Target, a NUDIX domain-containing protein from Acaryochloris: MFSPKKSNPSDQSSEVPHYHEPDRTYQMGLDARLPTEVFSQALDHLVITCVDLVFSHQQQVLLAKRRTYPQKSWWVIGGRMIAGESPLQSAQRKAREEAGLAIATGRFHFMGVYSTCFAHRQQSPQDRGLHSLNLTYVVTLTAPEKQQLCLDPHEYQKWQWYSNREATLQLNASQVMDQLLLSLLDRVNSMQNTSGKIN

Starting nanobody (numbered sequentially, not by an antibody scheme): QVQLQESGGGLVQPGGSLRLSCAASGFTFTTLRESWVRQAPGEGREWVSTIWWSQGATYYADSVEGRFTIARDNVKNTLYLLMDSLKSDDTAVYYCARGVIKNPNSGEVYWGQGTQVTVSS

The predicted pose of the binder on its target:
């Protein structure tokens, strides 16, 4: 349920602006989850929107080995947006849920968007895959935040902080999804070198 | 070698109670949080409850809040799940999981083998 708030219906200052139609309240709630079977059918017909979070600290980025499809391998942190959330609200929620971190929305820096057709999904039938559009944000963590970070055991098997060089050794550039991940890491590095430090 | 072993499952009637235990051995790493996760036949895994080590904060899935209690005995290095008012929908294999920091740059989750809980009349 979208909270019946009389606050901030739009956030037009963000790099991915969020708008609400005036004089009406969007009524889809935050917990409006489809039954598992219906959601599986919806995945056959819809492109879903996700946020991805790249956490950085001292020229390293966090990668995690996912336990579930899609991308049951090393990847960044993230998950599905909930209807009614702004992208920044989704990013903040996922940081809390996935990593146990409370991060103010002003600390998320938009890196870009990418579109991925995954061959496998967690929902049956798994080999039908899914298509997602992923909004990617970068957050530079403080040392205390890095020390507090613990990923959701339901979603992740393990995690590690990598420099670009270390990530290149861990990942297989002949695999298309690892190429995408390496490309994302290069973009993060370019953002830090071109505009100064990402905060 | 690091090991997590669940116990305390069994057959119980609706409305009944069970206490699950998860004994840990061989851990030398710093633990950050522990969780219970369950899996019903033919379904995916479902998060049940989490306890954080630093301040002991606990969290529950909506489906079990008010009925289940997660607790930890630091002396015995054992995690518990106290389950009350059991329903047939609670039938599942229950797993414990432990999230640890292995070194300043890495962490990992370890899982137990699971214990069966069956709620039937």
């Amino acid at each position: 349920m979208f909270s019946p708030k009389k606050s901030n219906p739009s956030d037009q200052s963000s790099e991915v602006p969020h708008y609400h139609e005036p004089d009406r309240t969007y009524q889809m709630g935050l917990d409006a989850r489809l039954p598992t079977e219906v959601f599986s059918q919806a995945l056959d017909h819809l492109v879903i929107t996700c946020v991805d979070l790249v956490f950085s600290h001292q020229q390293q980025v966090l990668l995690a080995k996912r336990r579930t499809y899609p991308q049951k391998s090393w990847w960044v942190i993230g998950g599905r947006m909930i209807a009614g959330e702004s992208p920044l609200q989704s990013a903040q929620r996922k940081a809390r849920e996935e990593a146990g971190l409370a991060i103010a929305t002003g600390r998320f820096h938009f890196m870009g968007v990418y579109s991925t057709c995954f061959a496998h999904r967690q929902q049956s039938p798994q080999d039908r895959g899914l298509h997602s559009l992923n909004l990617t944000y970068v957050v530079t963590l403080t040392a205390p935040e890095k020390q507090q970070l613990c990923l959701d055991p339901h979603e992740y098997q393990k995690w590690q902080w990598y420099s670009n060089r270390e990530a290149t050794l861990q990942l297989n550039a002949s695999q298309v999804m690892d190429q995408l991940l390496l490309s994302l890491l290069d973009r993060v590095n370019s953002m830090q070198n071109t505009s100064g430090k990402i905060n | 070698q690091v090991q997590l072993q669940e116990s305390g499952g069994g057959l119980v009637q609706p409305g009944g109670s069970l206490r699950l235990s998860c004994a840990a051995s061989g851990f030398t790493f710093t633990t950050l949080r522990e969780s219970w996760v369950r899996q019903a036949p033919g379904e995916g895994r479902e998060w049940v409850s989490t306890i954080w080590w630093s301040q002991g904060a606990t969290y529950y899935a909506d489906s079990v809040e008010g009925r289940f209690t997660i607790a930890r005995d630091n002396v015995k290095n054992t995690l518990y799940l106290l389950m009350d008012s059991l329903k047939s929908d609670d039938t599942a294999v229950y797993y414990c999981a432990r999230g640890v920091i292995k070194n300043p740059n890495s962490g990992e989750v370890y899982w137990g083998q699971g214990t069966q809980v069956t709620v039937s009349s």

All structures and effects on binding described here are computed predictions, not measurements.

## Candidate 1: V109T

Binder V109, in CDR3, rests against target P153 and shares a backbone hydrogen bond with Q157. What V109T produces is much weaker predicted binding, and the starting design remains the running best. The variant has no reliable pose. Threonine trades a methyl group for a hydroxyl, which may be costly to bury in this sequence background.

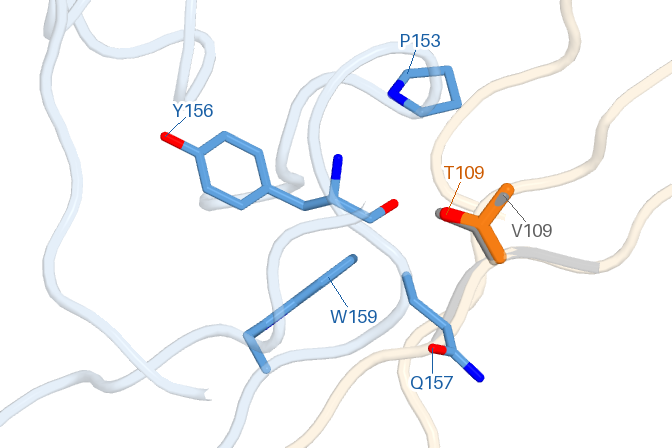
V109T overlaid on the earlier pose, with the old side chain gray, the new one orange, and target P153, Y156, Q157 and W159 blue. Dashes in these pictures mark polar contacts in a single prediction; the description keeps to bonds found in a majority of the models.

## Candidate 2: W52L/N105I

Binder W52, in CDR2, touches target G100 and C150. In CDR3, N105 hydrogen-bonds to target K146 and lies against W161, pairing with its backbone. After W52L/N105I, the binder is predicted to hold the target far more loosely than the running best does. No dependable pose emerges. Isoleucine cannot form a side-chain hydrogen bond and leucine covers less surface than tryptophan, so either mutation could be responsible.

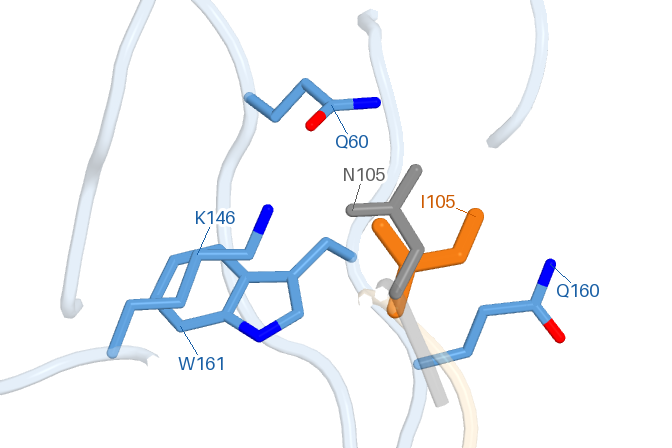
N105I overlaid on the earlier pose, near target Q60, K146, Q160 and W161.

## Candidate 3: S35W/G107Y

Binder S35, in CDR1, grazes target P153, while G107, in CDR3, pairs backbone to backbone with target W159. What S35W/G107Y does is sharply reduce predicted binding. The new contacts are uncertain, but both mutations put large rings where very small residues lay close to the target, making crowding plausible.

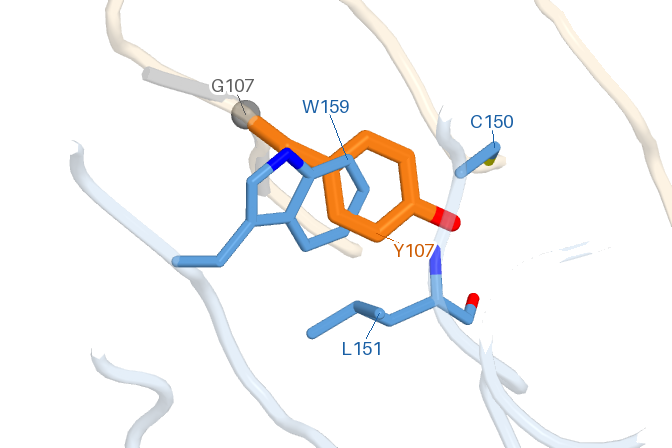
G107Y overlaid on the earlier pose, near target C150, L151 and W159.

## Candidate 4: R33L/S35W

Binder R33, in CDR1, lies against target C150 and hydrogen-bonds to the backbone of C150 and L151. Binder S35 only brushes target P153. With R33L/S35W in this binder, predicted binding goes down steeply. The variant cannot be placed reliably. Loss of arginine's hydrogen bonds, the bulk of tryptophan, or both may account for the drop.

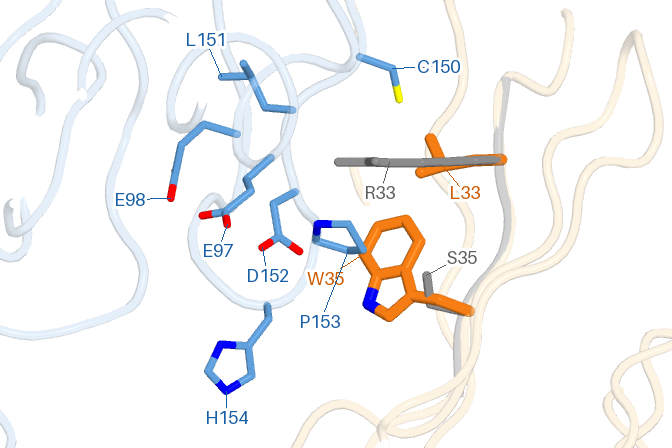
R33L/S35W overlaid on the earlier pose, with target E97, E98 and C150 through H154.

## Candidate 5: L32F/E108K

Binder L32, in CDR1, touches target C150, and E108, in CDR3, lies against target K158. The L32F/E108K variant's predicted affinity sinks far below that of the running best. Its pose is unresolved. A lysine beside target K158 could be repelled and phenylalanine could be too large beside C150, but the two effects are not separated.

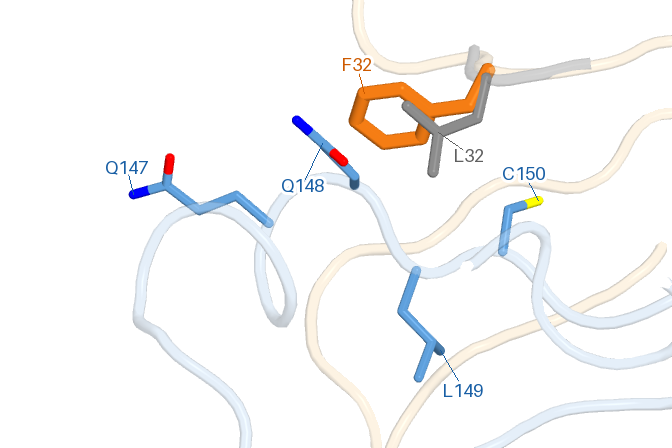
L32F overlaid on the earlier pose, near target Q147, Q148, L149 and C150.

## Candidate 6: L32I/V109M

Binder L32 contacts target C150, and binder V109 contacts target P153 and the backbone of Q157. What L32I/V109M produces is weaker predicted binding. Both side chains remain hydrophobic, which suggests a problem of shape, although the pose is too uncertain to show where.

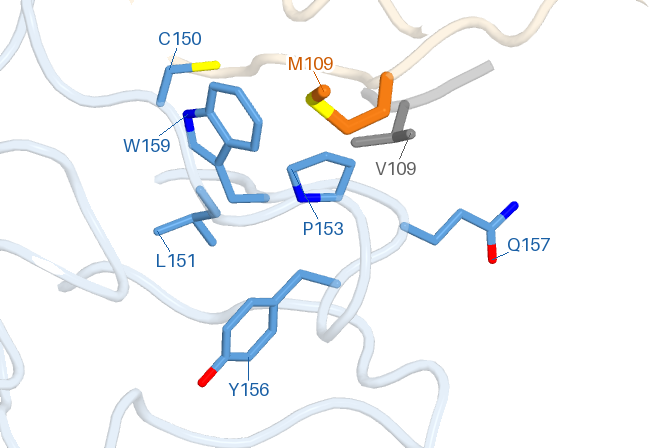
V109M with target C150, L151, P153, Y156, Q157 and W159.

## Candidate 7: G107W

Binder G107 meets target W159 through a hydrogen bond between their backbones. After G107W, the binder is expected to grip the target much more loosely than the running best does. There is no trustworthy pose. Having no side chain probably lets glycine bring the two backbones together, an approach that an indole ring could obstruct.

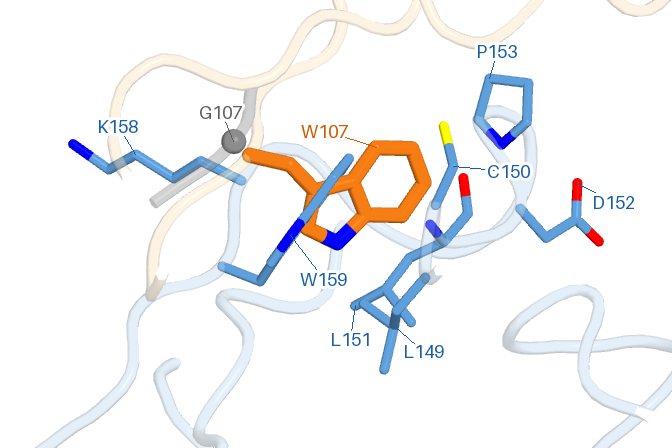
G107W overlaid on the earlier pose, with target L149 through P153, K158 and W159.

## Candidate 8: R33N/G107W

Both binder residues hydrogen-bond to the target's backbone, R33 at C150 and L151, and G107 at W159. The effect of R33N/G107W is to cut predicted binding greatly. The complex is again poorly defined. G107W causes a large loss alone, so this shows only that R33N does not rescue it.

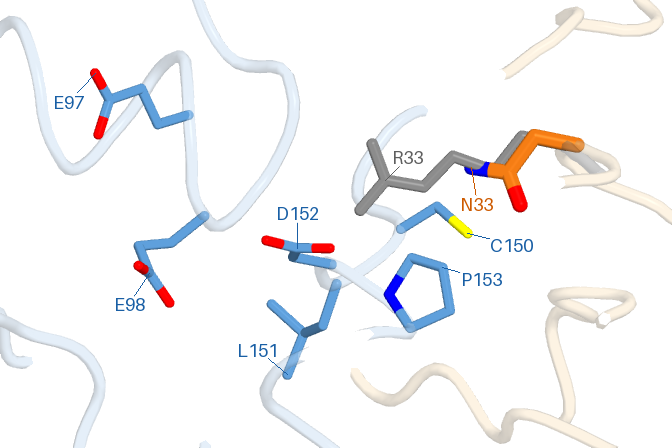
R33N overlaid on the earlier pose, with target E97, E98 and C150 through P153.

## Candidate 9: W52F/S106F

Binder W52 sits against target G100 and C150, and S106, in CDR3, touches target Q160. When W52F/S106F is made, predicted binding goes up. This variant becomes the running best, and both mutations are carried forward.

Binder F52 keeps only the contact with target G100, while F106 spans target K158 and Q160, whose long side chains offer a ring some aliphatic surface. Binder R33 also shifts: it now rests against target L151 instead of bonding to its backbone, and gains hydrogen bonds to the backbone of E97 and E98. Broader packing and this rearrangement may both help, but neither mutation can be credited alone.

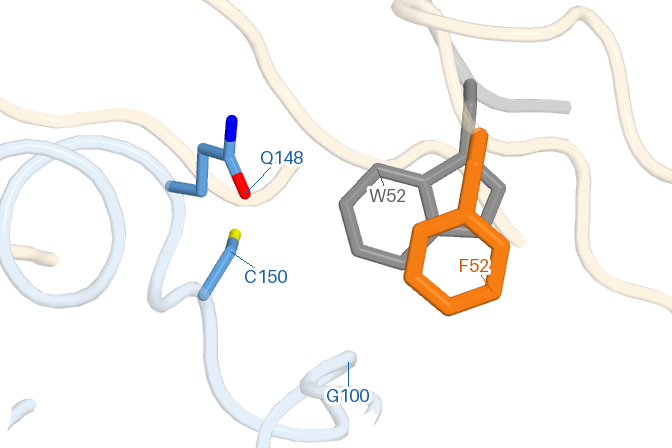
W52F with target G100, Q148 and C150.

## Candidate 10: G107A

Binder G107 pairs with the backbone of target W159. The G107A variant's computed affinity falls far below that of the running best. No reliable pose remains, although only a methyl group is added. Together with the tryptophan result, this suggests that the position has no room for a side chain, or needs a backbone conformation that favors glycine.

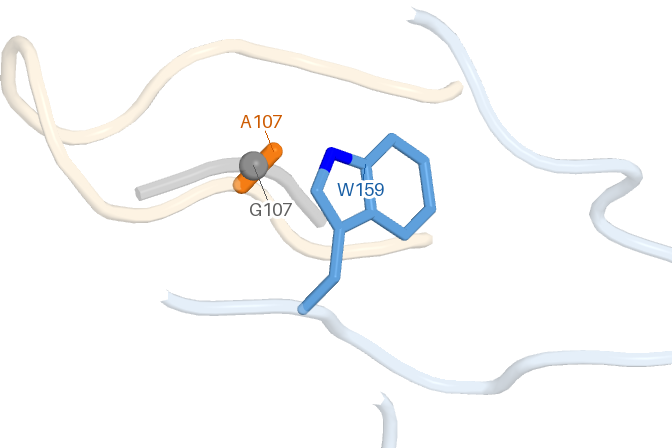
G107A with target W159.

## Candidate 11: L32V/V109M

In the running best, binder L32 touches target Q148 and C150, while V109 lies against target P153 and Q157 and pairs with the latter's backbone. What L32V/V109M yields is weaker modelled binding.

The shorter V32 no longer reaches target Q148, whereas M109 keeps valine's contacts and adds target W159. Binder R33 trades its bond to the target backbone at E98 for one at L151 and loses contact with D152. The losses around CDR1 may outweigh the added contact, or methionine may itself fit poorly.

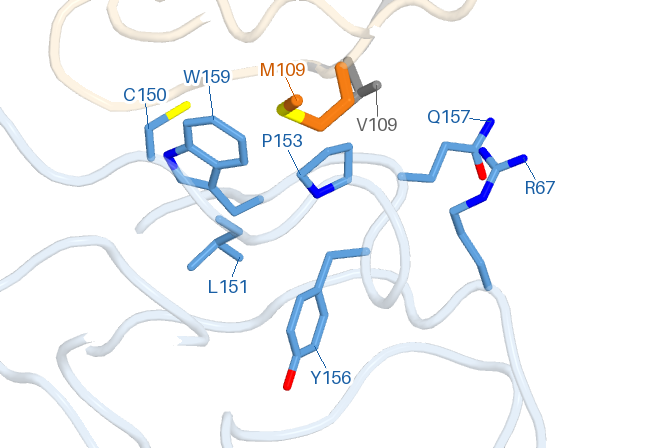
V109M with target R67, P153, Y156, Q157, W159 and their neighbors.

## Candidate 12: R33I

Binder R33 hydrogen-bonds to the backbone of target E97, E98 and C150, and runs along C150 through P153. After R33I, the binder is predicted to hold the target more loosely than the running best does.

Isoleucine still touches target C150, L151 and P153 but forms none of the hydrogen bonds. Binder R45 also loses its backbone hydrogen bond to target H154, and binder W111 its contact with target P153. Hydrophobic contact apparently cannot replace arginine's ability to donate hydrogen bonds to backbone carbonyls.

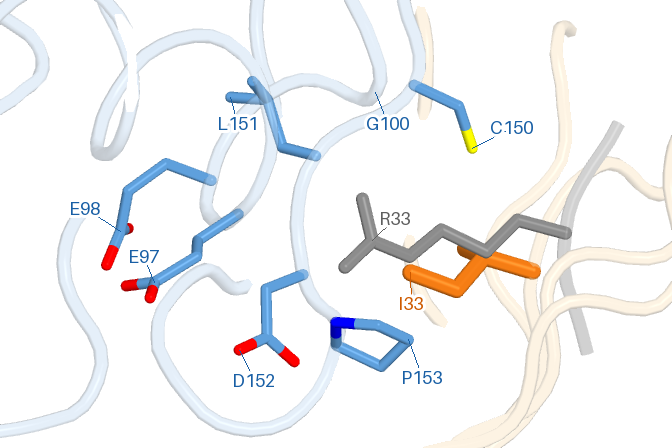
R33I with target E97, E98, G100 and C150 through P153.

## Candidate 13: R33F

Binder R33 bridges the target helix at E97 and E98 and the loop around C150. What R33F does is lower predicted binding severely. The variant has no well-defined pose. Phenylalanine, like isoleucine, lacks side-chain donors, and its rigid ring may be harder still to accommodate.

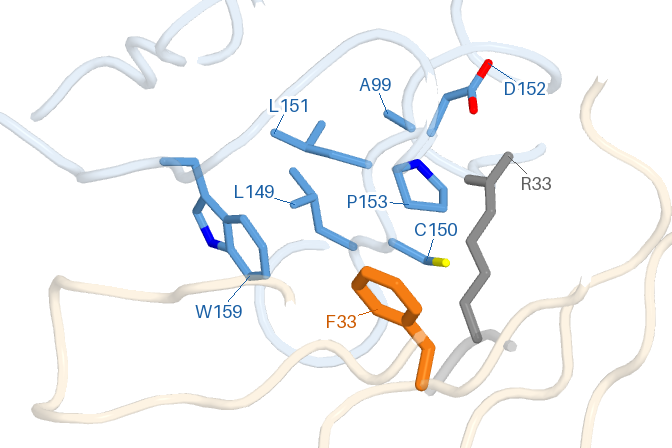
R33F with target A99, L149 through P153, and W159.

## Candidate 14: P104I/F106L

Binder P104, in CDR3, makes only glancing contact with target K146 and W161, while F106 covers target K158 and Q160. With P104I/F106L, predicted binding goes down sharply. The new contacts cannot be assigned. Replacing proline may loosen the loop and leucine may pack less well than the ring, but their shares of the loss are unknown.

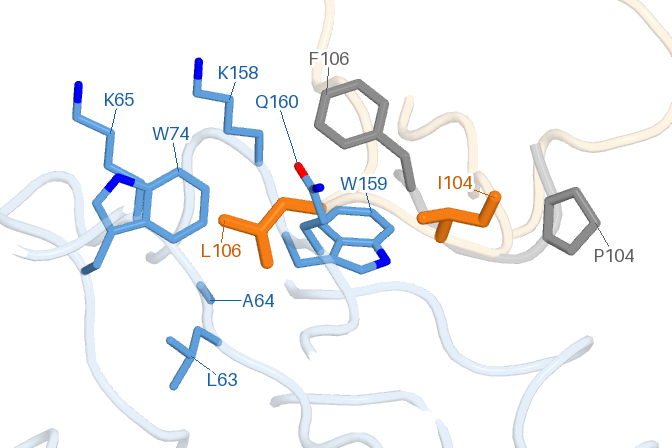
P104I/F106L overlaid on the earlier pose, with target L63 through K65, W74 and K158 through Q160.

## Candidate 15: L32N/P104G

Binder L32 contacts target Q148 and C150, and binder P104 skims target K146 and W161. The L32N/P104G variant's expected affinity drops far below that of the running best. Its placement is uncertain. Asparagine makes a hydrophobic contact polar and glycine frees a backbone that proline restrained, and either could be costly.

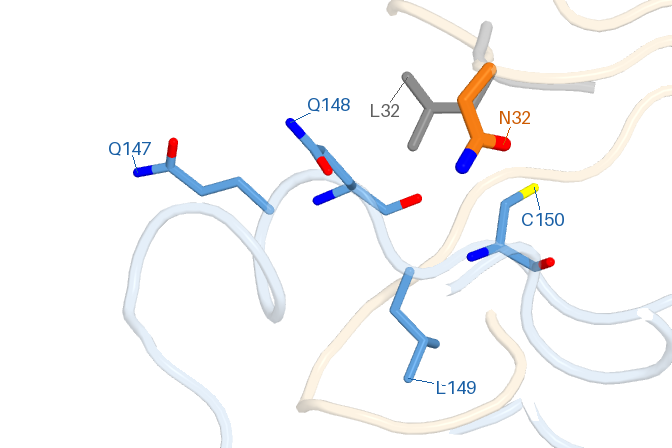
L32N overlaid on the earlier pose, near target Q147 through C150.

## Candidate 16: I101R/V109T

Binder I101, in CDR3, scarcely reaches target Q147, L149 and W159. Binder V109 rests on target P153 and Q157 and pairs with the Q157 backbone. What I101R/V109T produces is tighter predicted binding, and both mutations pass into the new running best.

R101 lies against target Q147 and hydrogen-bonds to its backbone. T109 retains valine's contacts and adds hydrogen bonds to target R67 and the backbone of Y156 and Q157. Binder R45 also no longer sits close to the similarly charged target R67. These polar changes plausibly explain the gain. V109T alone fares very poorly in the starting design, so its effect may depend on R101, on W52F/S106F, or on both.

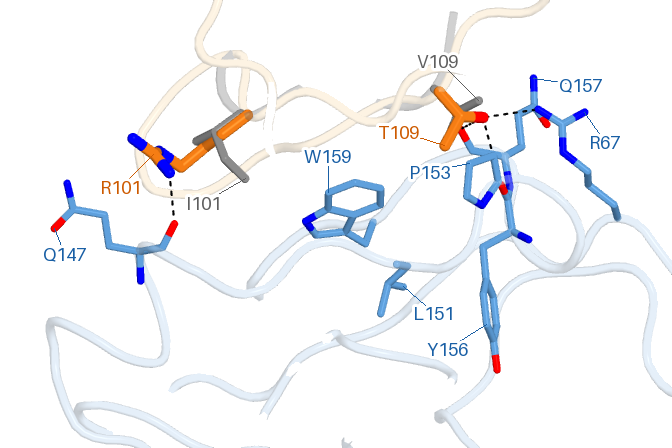
I101R/V109T with target R67, Q147, P153, Y156, Q157 and their neighbors.

## Candidate 17: Q55D

Binder Q55, in CDR2, has no persistent contact with the target. After Q55D, the binder is predicted to hold the target more tightly than the running best does, and the mutation is kept. D55 makes no stable contact either, so the contacts do not explain the gain.

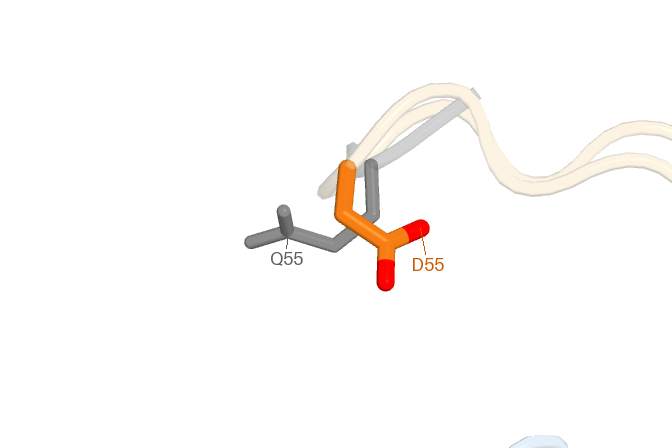
Q55D, with no target residue close enough to be drawn.

## The resulting design

The best design overall is candidate 17, which carries W52F/Q55D/I101R/S106F/V109T. It has a confidently modelled interface and is predicted to bind far better than the starting design.

Its sequence is: QVQLQESGGGLVQPGGSLRLSCAASGFTFTTLRESWVRQAPGEGREWVSTIFWSDGATYYADSVEGRFTIARDNVKNTLYLLMDSLKSDDTAVYYCARGVRKNPNFGETYWGQGTQVTVSS

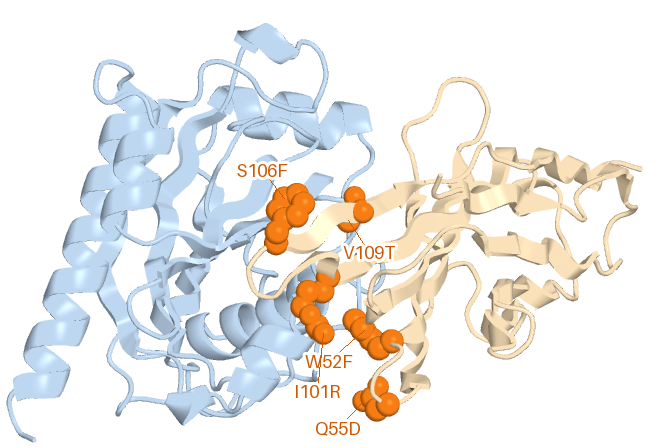
The whole final complex, with the target pale blue, the binder pale orange and the side chains that differ from the start as orange spheres.

## What the predictions favor

The predictions favor a CDR3 that runs along the target's strand, with binder positions 105, 107 and 109 pairing with the backbones of target W161, W159 and Q157, respectively. Position 107 calls for glycine. In the best design, N105 also hydrogen-bonds to target K146, an aromatic F106 covers target K158 and Q160, and an acidic E108 sits beside that lysine. A small branched residue suits position 109 against target P153. Threonine is favored there only in combination, alongside an R101 long enough to bond with target Q147.

The second anchor is binder R33, which follows the target loop from C150 to P153 and bonds to the backbone of E97 and C150. Hydrophobic L32 and aromatic F52 flank it, on target C150 and G100. The binder's framework contributes too, with V37 on target H154 and W111 on target R67, P153 and H154, although binder R45 again lies near the like charge of R67 in the final model. Aspartate is preferred to glutamine at binder position 55 for no evident structural reason.

The clearest things to avoid are a side chain at binder position 107 and a hydrophobic replacement for R33. Tryptophan at 35, lysine at 108, methionine at 109, leucine at 52 or 106, and replacements of L32, P104 or N105 also accompany weaker predicted binding, but that evidence comes only from paired mutations.